Interviewer: The target is the predicted DNA-binding transcriptional regulator AlpA from Parafrankia, possibly just one domain of it: MKDDPAENSPGDSPEQAPVQLSSVGYVMHALGVSRTRAYYITDRHVGEKAFPLPFGVLYQGAGDTDRKHARVWLRSDVDAWLDRHHAGWRDTVDT

The starting nanobody, numbered sequentially, is: QVQLVESGGGLVQPGRSLRLSCAASGYSVEFYSHAWYRQAPGKQRELVASISSGGYTDYADSVKGRFTISRDNGKNTVYLQMNSLKPEDTAVYYCNVAGPNYWGQGTQVTVSS

Computed backbone of the complex, before any changes:
């Protein structure tokens, strides 16, 4: 049995801080992987290793929906996923 | 809230076809990866087919060439076309989106003479 379903809002609510979002670039940096590999990680895994549901989709150009959009995630969801599947990732990024 | 409702299961003879549907609500299927899993009695749940948000598909070896996963973004629905059904395909089939927390309730497929 899975004890911890994905958390939608794991942190407290500091009223002064904006919501922190992340992109595929955050995953690239966190894992030190290529853009192609980061797209694989965020899109191709299913089941237990599946990447979190996106918080939203950002459109980069008006009228160009499918070629010019980016998925964004709550940073807390991505950090939790990284902690679960890539333990030690924080040490690599911080150095 | 995310809901997934499977339908299209039934009792069929070997060699026949079924199409399973997974009607999604609370999100747009176009931006997420989906999978079909199945679980036969006394067996572990197994991955059958998956489709990424970009449209890349993958299949378990036991169903390659017989099953096709697809989606219709306009109907917000993911499908599993199951051709040339065999008795070993008998199982409850589950639809899944992103991670283990989002599953349908399942639809029974029974293949028998």
């Amino acid at each position: 049995m899975k004890d911890d379903p994905a958390e939608n809002s794991p942190g407290d609510s500091p009223e002064q801080a904006p919501v922190q979002l992340s992109s595929v670039g955050y995953v690239m940096h966190a894992l030190g992987v290529s853009r192609t590999r980061a797209y694989y990680i965020t899109d191709r895994h299913v089941g237990e290793k599946a990447f979190p549901l996106p918080f939203g989709v950002l459109y980069q150009g008006a009228g160009d929906t499918d070629r010019k959009h980016a998925r964004v995630w709550l940073r807390s969801d991505v950090d939790a996923w990284l902690d679960r599947h890539h333990a030690g990732w924080r040490d690599t990024v911080d150095t | 809230q995310v809901q997934l409702v499977e339908s299209g299961g039934g009792l069929v003879q070997p060699g026949r076809s079924l199409r399973l549907s997974c009607a999604a609500s609370g999100y747009s299927v176009e931006f997420y990866s989906h999978a079909w899993y199945r679980q036969a009695p006394g067996k572990q749940r197994e991955l059958v087919a998956s489709i990424s948000s970009g449209g890349y598909t993958d299949y378990a070896d036991s169903v390659k060439g017989r099953f096709t996963i697809s989606r219709d973004n306009g109907k917000n629905t993911v499908y599993l076309q199951m051709n040339s059904l065999k008795p070993e395909d008998t199982a409850v089939y589950y639809c899944n989106v992103a991670g283990p927390n989002y599953w349908g309730q399942g639809t029974q497929v029974t293949v028998s003479s």

Designer: All structures and binding effects here are computed, not measured.

Interviewer: The first step changes the binder's His34 to Asn in CDR1 and Gly54 to Ser in CDR2. What happens?

Designer: Predicted affinity is higher, and this becomes the parent, the design that later steps build on. Ser54 keeps glycine's backbone hydrogen bond to the target's Asp43 and adds one from its hydroxyl, a good partner for a carboxylate. Position 34 has no steady target contact either way. Elsewhere, the binder's Tyr32 gains contacts with the target's Phe51 and Pro52, while Ser33 loses a bond to Asp43 and Tyr102 leaves the target's Leu53. Neither substitution can be credited alone.

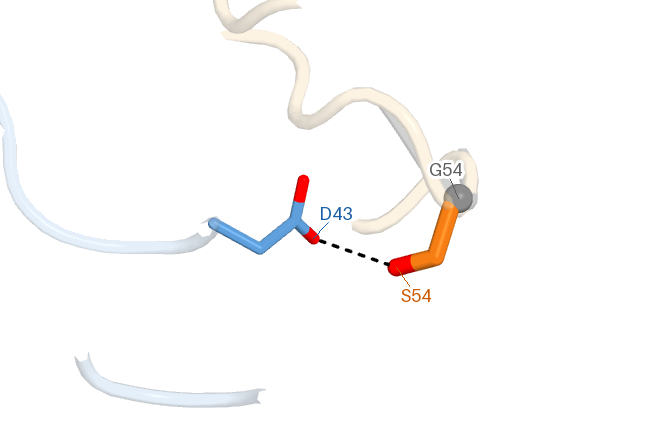
Gly54 to Ser beside Asp43, with the old side chain gray, the new one orange and target residues blue. Dashes in these pictures mark polar contacts in a single prediction; the discussion ignores those that don't recur across predictions.

Interviewer: What about Tyr56 to Phe, in CDR2?

Designer: Predicted affinity is about the same, so the parent stays. Both rings rest against the target's Arg44, which suggests the hydroxyl adds little.

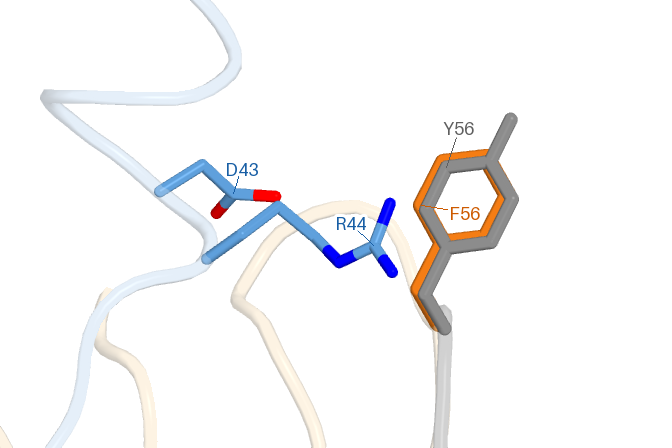
Tyr56 to Phe, with the target's Asp43 and Arg44.

Interviewer: And Gly99 to Asn, in CDR3?

Designer: That lowers predicted affinity and is dropped. Glycine grazes the target from Ala50 to Leu53, whereas asparagine only brushes Ala50. The binder's Tyr32 gains a bond to the target's Pro54 backbone but loses its Phe51 bond and Pro52 packing. In this parent, the amide seems to disturb nearby contacts without finding a partner.

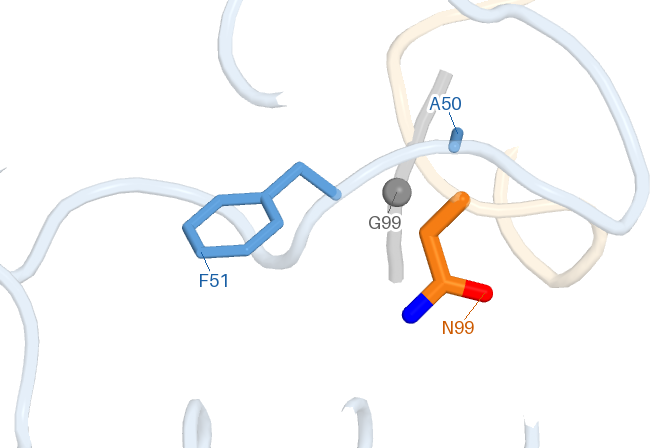
Gly99 to Asn, with the target's Ala50 and Phe51.

Interviewer: How do Ala98 to Gly and Pro100 to Arg fare together in CDR3?

Designer: Predicted affinity is lower, and neither is kept. In the parent, Ala98 touches the target's Val46 and Pro100 its Leu53. The variant has no reliable pose to inspect, but removing two small nonpolar contacts and loosening the loop could both matter.

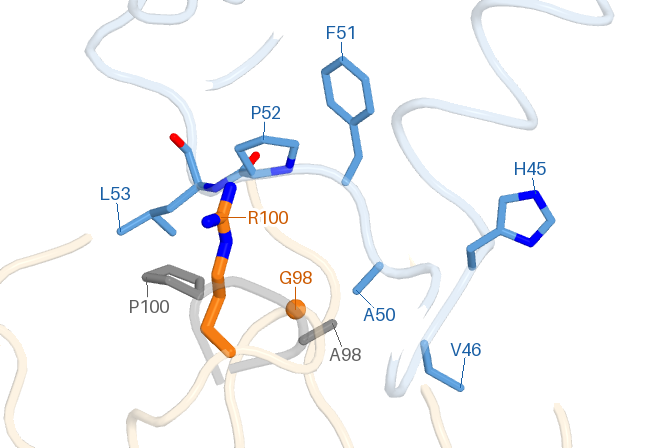
Pro100 to Arg and Ala98 to Gly, overlaid on the parent's pose near the target's Val46 and Leu53.

Interviewer: What does Pro100 to Arg do alone?

Designer: It also gives lower predicted affinity and an uncertain pose, so this substitution is a setback even with Ala98 intact. A rigid, nonpolar ring probably suits the target's Leu53 better than a long, charged chain. Proline stays.

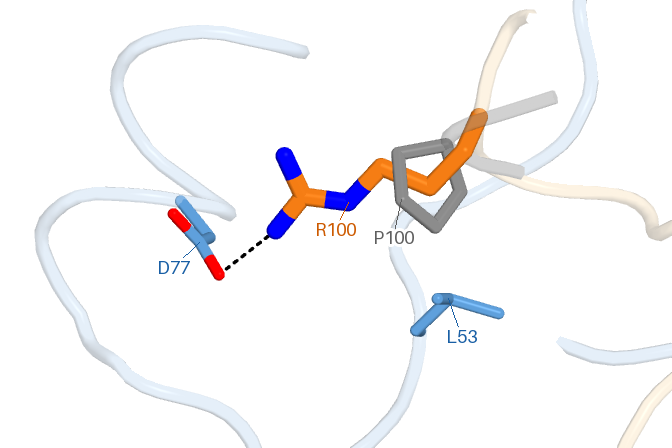
Pro100 to Arg, with the target's Leu53 and Asp77.

Interviewer: Next is Gly99 to Tyr.

Designer: Predicted affinity is much lower, so the parent stands. No dependable pose emerges. Glycine lies close to the target's Ala50 to Leu53 stretch, and a large ring may not fit there.

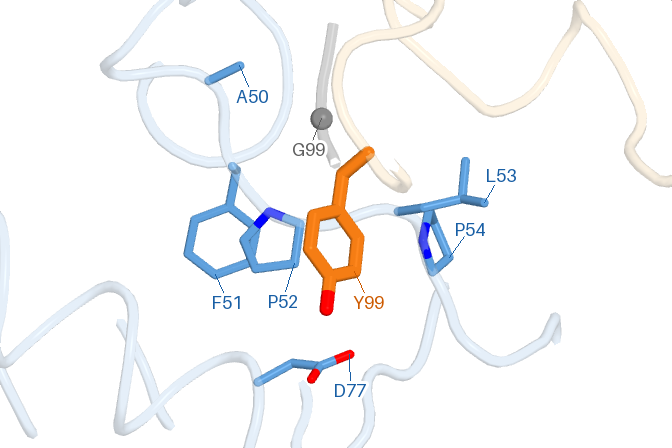
Gly99 to Tyr, overlaid on the parent's pose beside the target's Ala50 to Pro54.

Interviewer: What comes of Ser33 to Gln, in CDR1?

Designer: Higher predicted affinity, and a new parent. Serine hydrogen-bonds to the backbone of the target's Asp43. Glutamine instead bonds to the His45 backbone and packs against Asp43 and Val46. Its extra length appears to provide packing while carrying a polar tip to the target's loop.

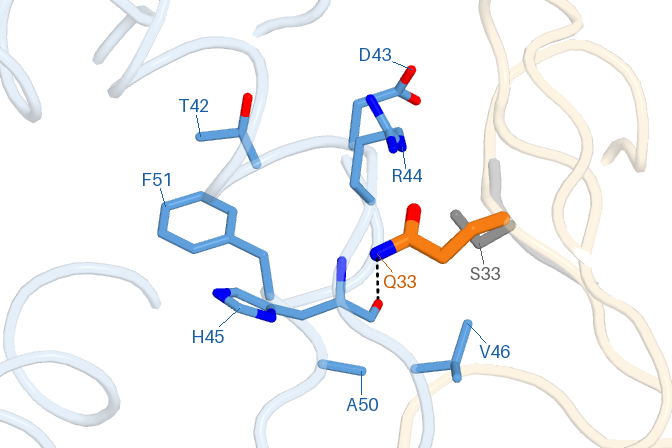
Ser33 to Gln, with the target's Asp43, His45 and Val46.

Interviewer: Staying in CDR1, what about Tyr27 to Lys?

Designer: This variant has far lower predicted affinity and is discarded. Tyrosine lies against the target's Leu53. With lysine the pose is unresolved, but a flexible, charged chain is plausibly a poor replacement for a ring covering a hydrophobic residue.

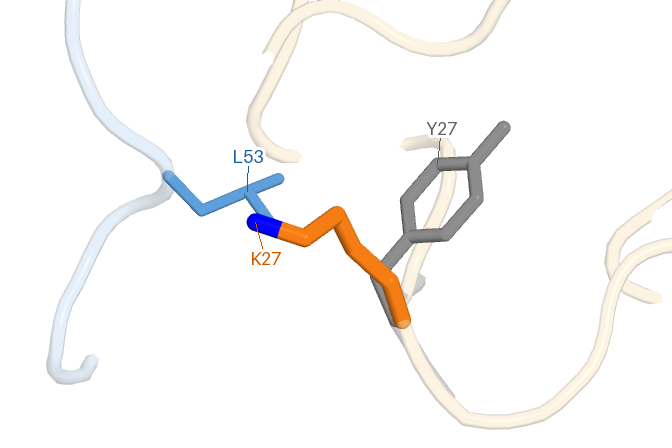
Tyr27 to Lys, overlaid on the parent's pose beside the target's Leu53.

Interviewer: Gly99 to Asn returns, now with Gln33 in the parent. How does it fare?

Designer: This time predicted affinity is higher, and it is carried forward. Glycine in this parent makes a backbone hydrogen bond with the target's Gly47. Asparagine instead bonds to the Ala50 backbone, packs against Ala50, Phe51 and Pro52, and pairs its own backbone with that of Leu53. The binder's Phe31 also reaches the target's Arg71, and Ala98 meets Gly47, though Gln33 loses its Asp43 packing and Tyr56 a bond to Arg44.

Only position 33 differs from the earlier attempt, so Gln33 presumably seats the binder where the asparagine can find partners. A substitution's value can depend on the rest of the design.

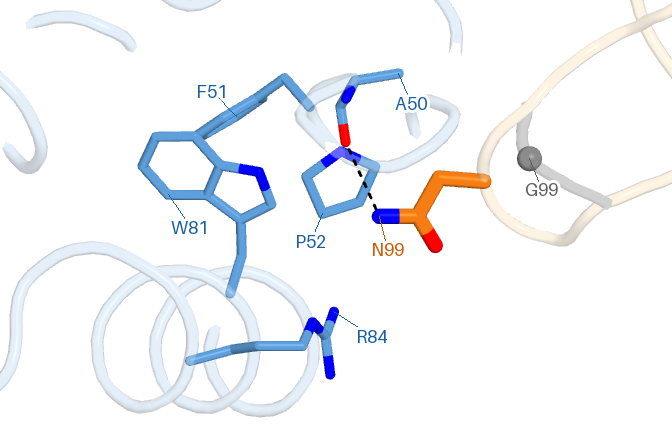
Gly99 to Asn near the target's Ala50, Phe51 and Pro52, with the earlier binder overlaid on the new pose.

Interviewer: What happens with Ser50 to Leu, in CDR2?

Designer: Predicted affinity is much lower, and serine is retained. It only skims the target's Val46. Leucine might seem a natural partner for valine, but the variant finds no convincing pose, perhaps for lack of room.

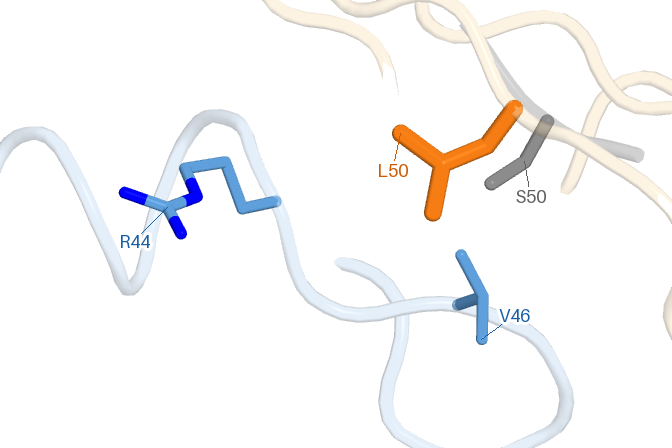
Ser50 to Leu, with the target's Arg44 and Val46.

Interviewer: And Tyr56 to Thr?

Designer: Far lower predicted affinity rules it out. Tyrosine packs against the target's Arg44, while threonine makes no lasting contact. The pose shifts, and the binder's Phe31 loses the target's Arg71. Since phenylalanine was tolerated earlier, the ring's reach and flat face are probably what count.

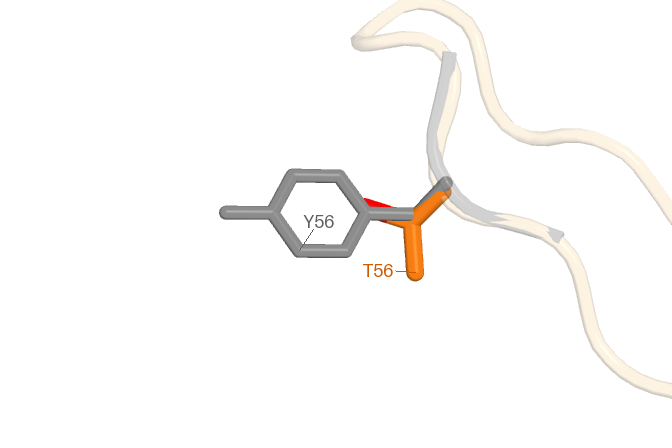
Tyr56 to Thr, with the earlier binder overlaid on the new pose.

Interviewer: How about Gln33 to Leu?

Designer: Predicted affinity comes out much lower, so glutamine stays. Leucine still touches the target's Val46 and adds Arg44, but its side chain cannot hydrogen-bond to the His45 backbone. The binder also loses Tyr27's packing on Leu53, Phe31's on Arg71 and Tyr32's bond to Phe51. The polar tip may help position all of CDR1.

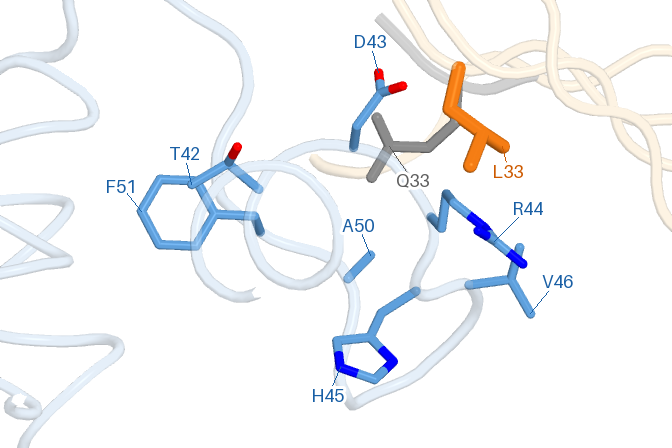
Gln33 to Leu, with the target's Arg44, His45 and Val46.

Interviewer: What does Asn99 to Arg give?

Designer: Much lower predicted affinity, leaving the parent unchanged. Asparagine fits closely along the target's Ala50 to Leu53. Arginine can donate hydrogen bonds too, but is likely too long, and its charge may be unwelcome near the target's Arg84. Without a trustworthy pose, that remains inference.

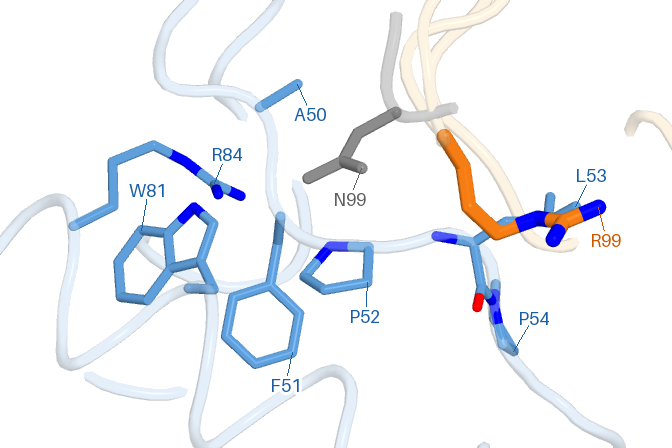
Asn99 to Arg, overlaid on the parent's pose near the target's Ala50 to Pro54, Trp81 and Arg84.

Interviewer: Then Tyr32 to Phe, in CDR1?

Designer: Predicted affinity is lower, and tyrosine is kept. It bonds to the target's Phe51 backbone and packs along Phe51 to Pro54, while phenylalanine keeps only Leu53. The binder's Phe31 also loses Arg71, and Ser53 loses a bond to Asp43. Unlike at position 56, the hydroxyl seems to anchor the ring.

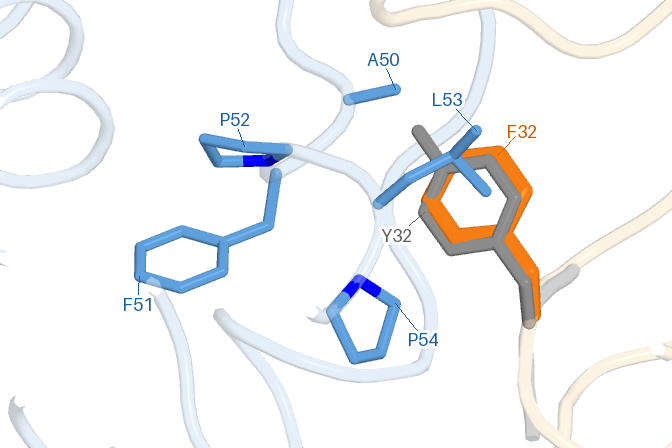
Tyr32 to Phe, beside the target's Ala50 to Pro54.

Interviewer: What about Phe31 to Met in CDR1, with Tyr56 to His?

Designer: The pair has far lower predicted affinity and is not adopted. Methionine keeps the target's Val57 and His69 but loses Arg71. Histidine still packs against Arg44 and adds a hydrogen bond to it. Meanwhile the binder's Gln33 gains a bond to the Asp43 backbone, but Tyr27 leaves Leu53 and Tyr32 loses its Phe51 bond and Pro52 packing. The new bonds apparently do not compensate, though the blame cannot be divided between the substitutions.

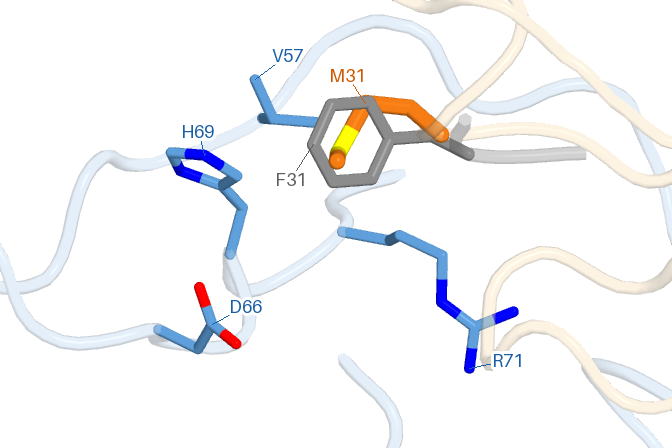
Phe31 to Met, with the target's Val57, His69 and Arg71.

Interviewer: And Tyr32 to Ser together with Ser52 to Pro, in CDR2?

Designer: Predicted affinity is far lower, and both are set aside. The pose is uncertain. Serine lacks the ring that lies along the target's Phe51 to Pro54, and proline lacks the hydroxyl with which Ser52 can bond to Asp43. Either loss could be responsible.

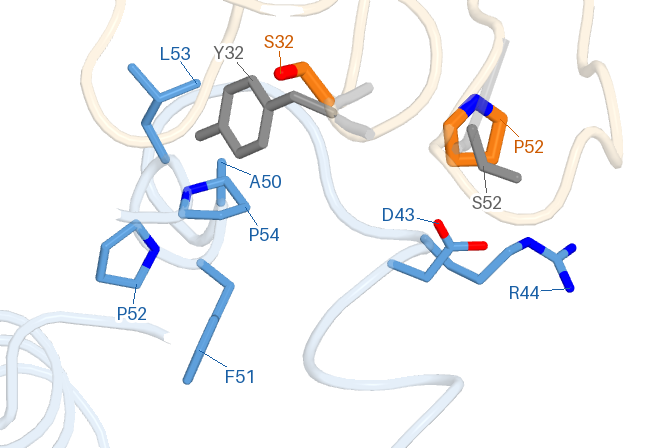
Tyr32 to Ser and Ser52 to Pro, overlaid on the parent's pose near the target's Asp43 and Phe51 to Pro54.

Interviewer: How does Tyr56 to Phe do in the current parent?

Designer: Again, predicted affinity is essentially unchanged, and tyrosine remains. Either ring packs against the target's Arg44, so the hydroxyl looks dispensable in both backgrounds.

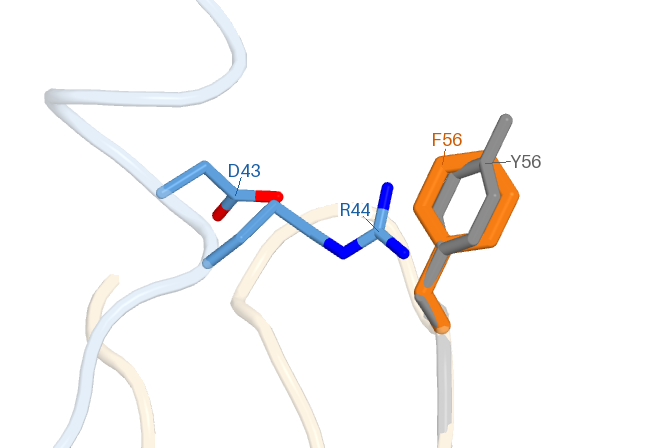
Tyr56 to Phe in the current parent, with the target's Asp43 and Arg44.

Interviewer: What about Asn99 to Ile?

Designer: It leaves predicted affinity much lower and is not kept. No clear pose forms. Isoleucine is similar in size, but it branches near the backbone and has no amide to offer the target's Ala50, so both shape and polarity may matter.

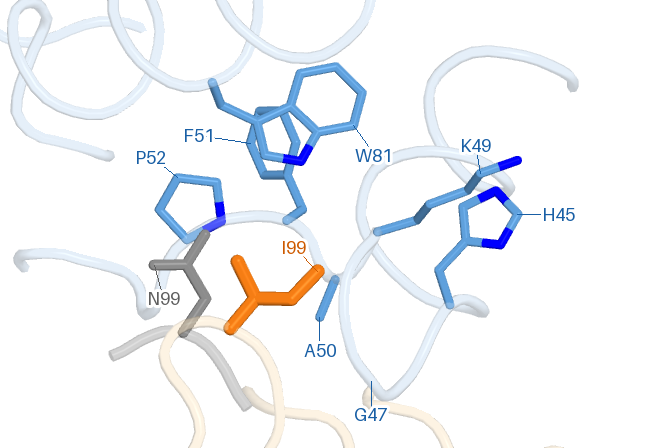
Asn99 to Ile, overlaid on the parent's pose near the target's Ala50, Phe51 and Pro52.

Interviewer: Which design comes out best overall?

Designer: The one carrying Ser33 to Gln, His34 to Asn, Gly54 to Ser and Gly99 to Asn. Its predicted affinity is far higher than the starting design's, with moderate confidence in the modelled interface.

Its sequence is: QVQLVESGGGLVQPGRSLRLSCAASGYSVEFYQNAWYRQAPGKQRELVASISSSGYTDYADSVKGRFTISRDNGKNTVYLQMNSLKPEDTAVYYCNVANPNYWGQGTQVTVSS

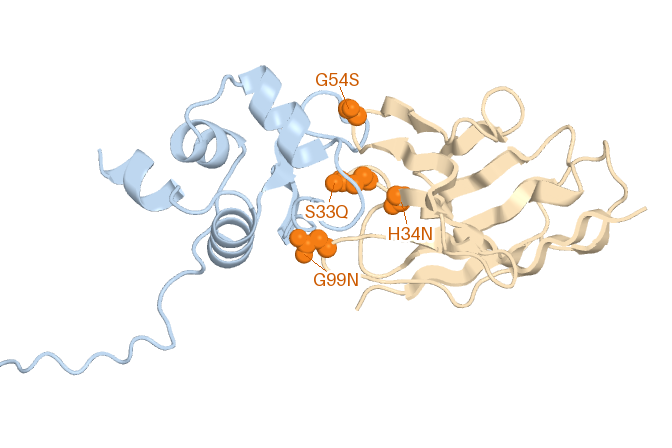
The final complex, with the target pale blue, the binder pale orange and side chains that differ from the start as orange spheres.

Interviewer: So what does this target want from a binder?

Designer: The predictions favor small hydroxyl side chains at binder positions 52 to 54, around the target's Asp43, and amides that reach the backbone of its loop: Gln33 for His45 and, with Gln33 present, Asn99 for Ala50.

They also favor rings. The binder's Tyr27 and Pro100 cover the target's Leu53, and Tyr32, hydroxyl included, lies along Phe51 to Pro54. Position 56 takes tyrosine or phenylalanine against Arg44. Phe31 meets Val57, His69 and Arg71, though it is never changed alone.

They disfavor long, positive side chains at binder positions 27, 99 and 100, extra bulk at 50 or 99, a short side chain at 56, and purely hydrophobic replacements for either amide.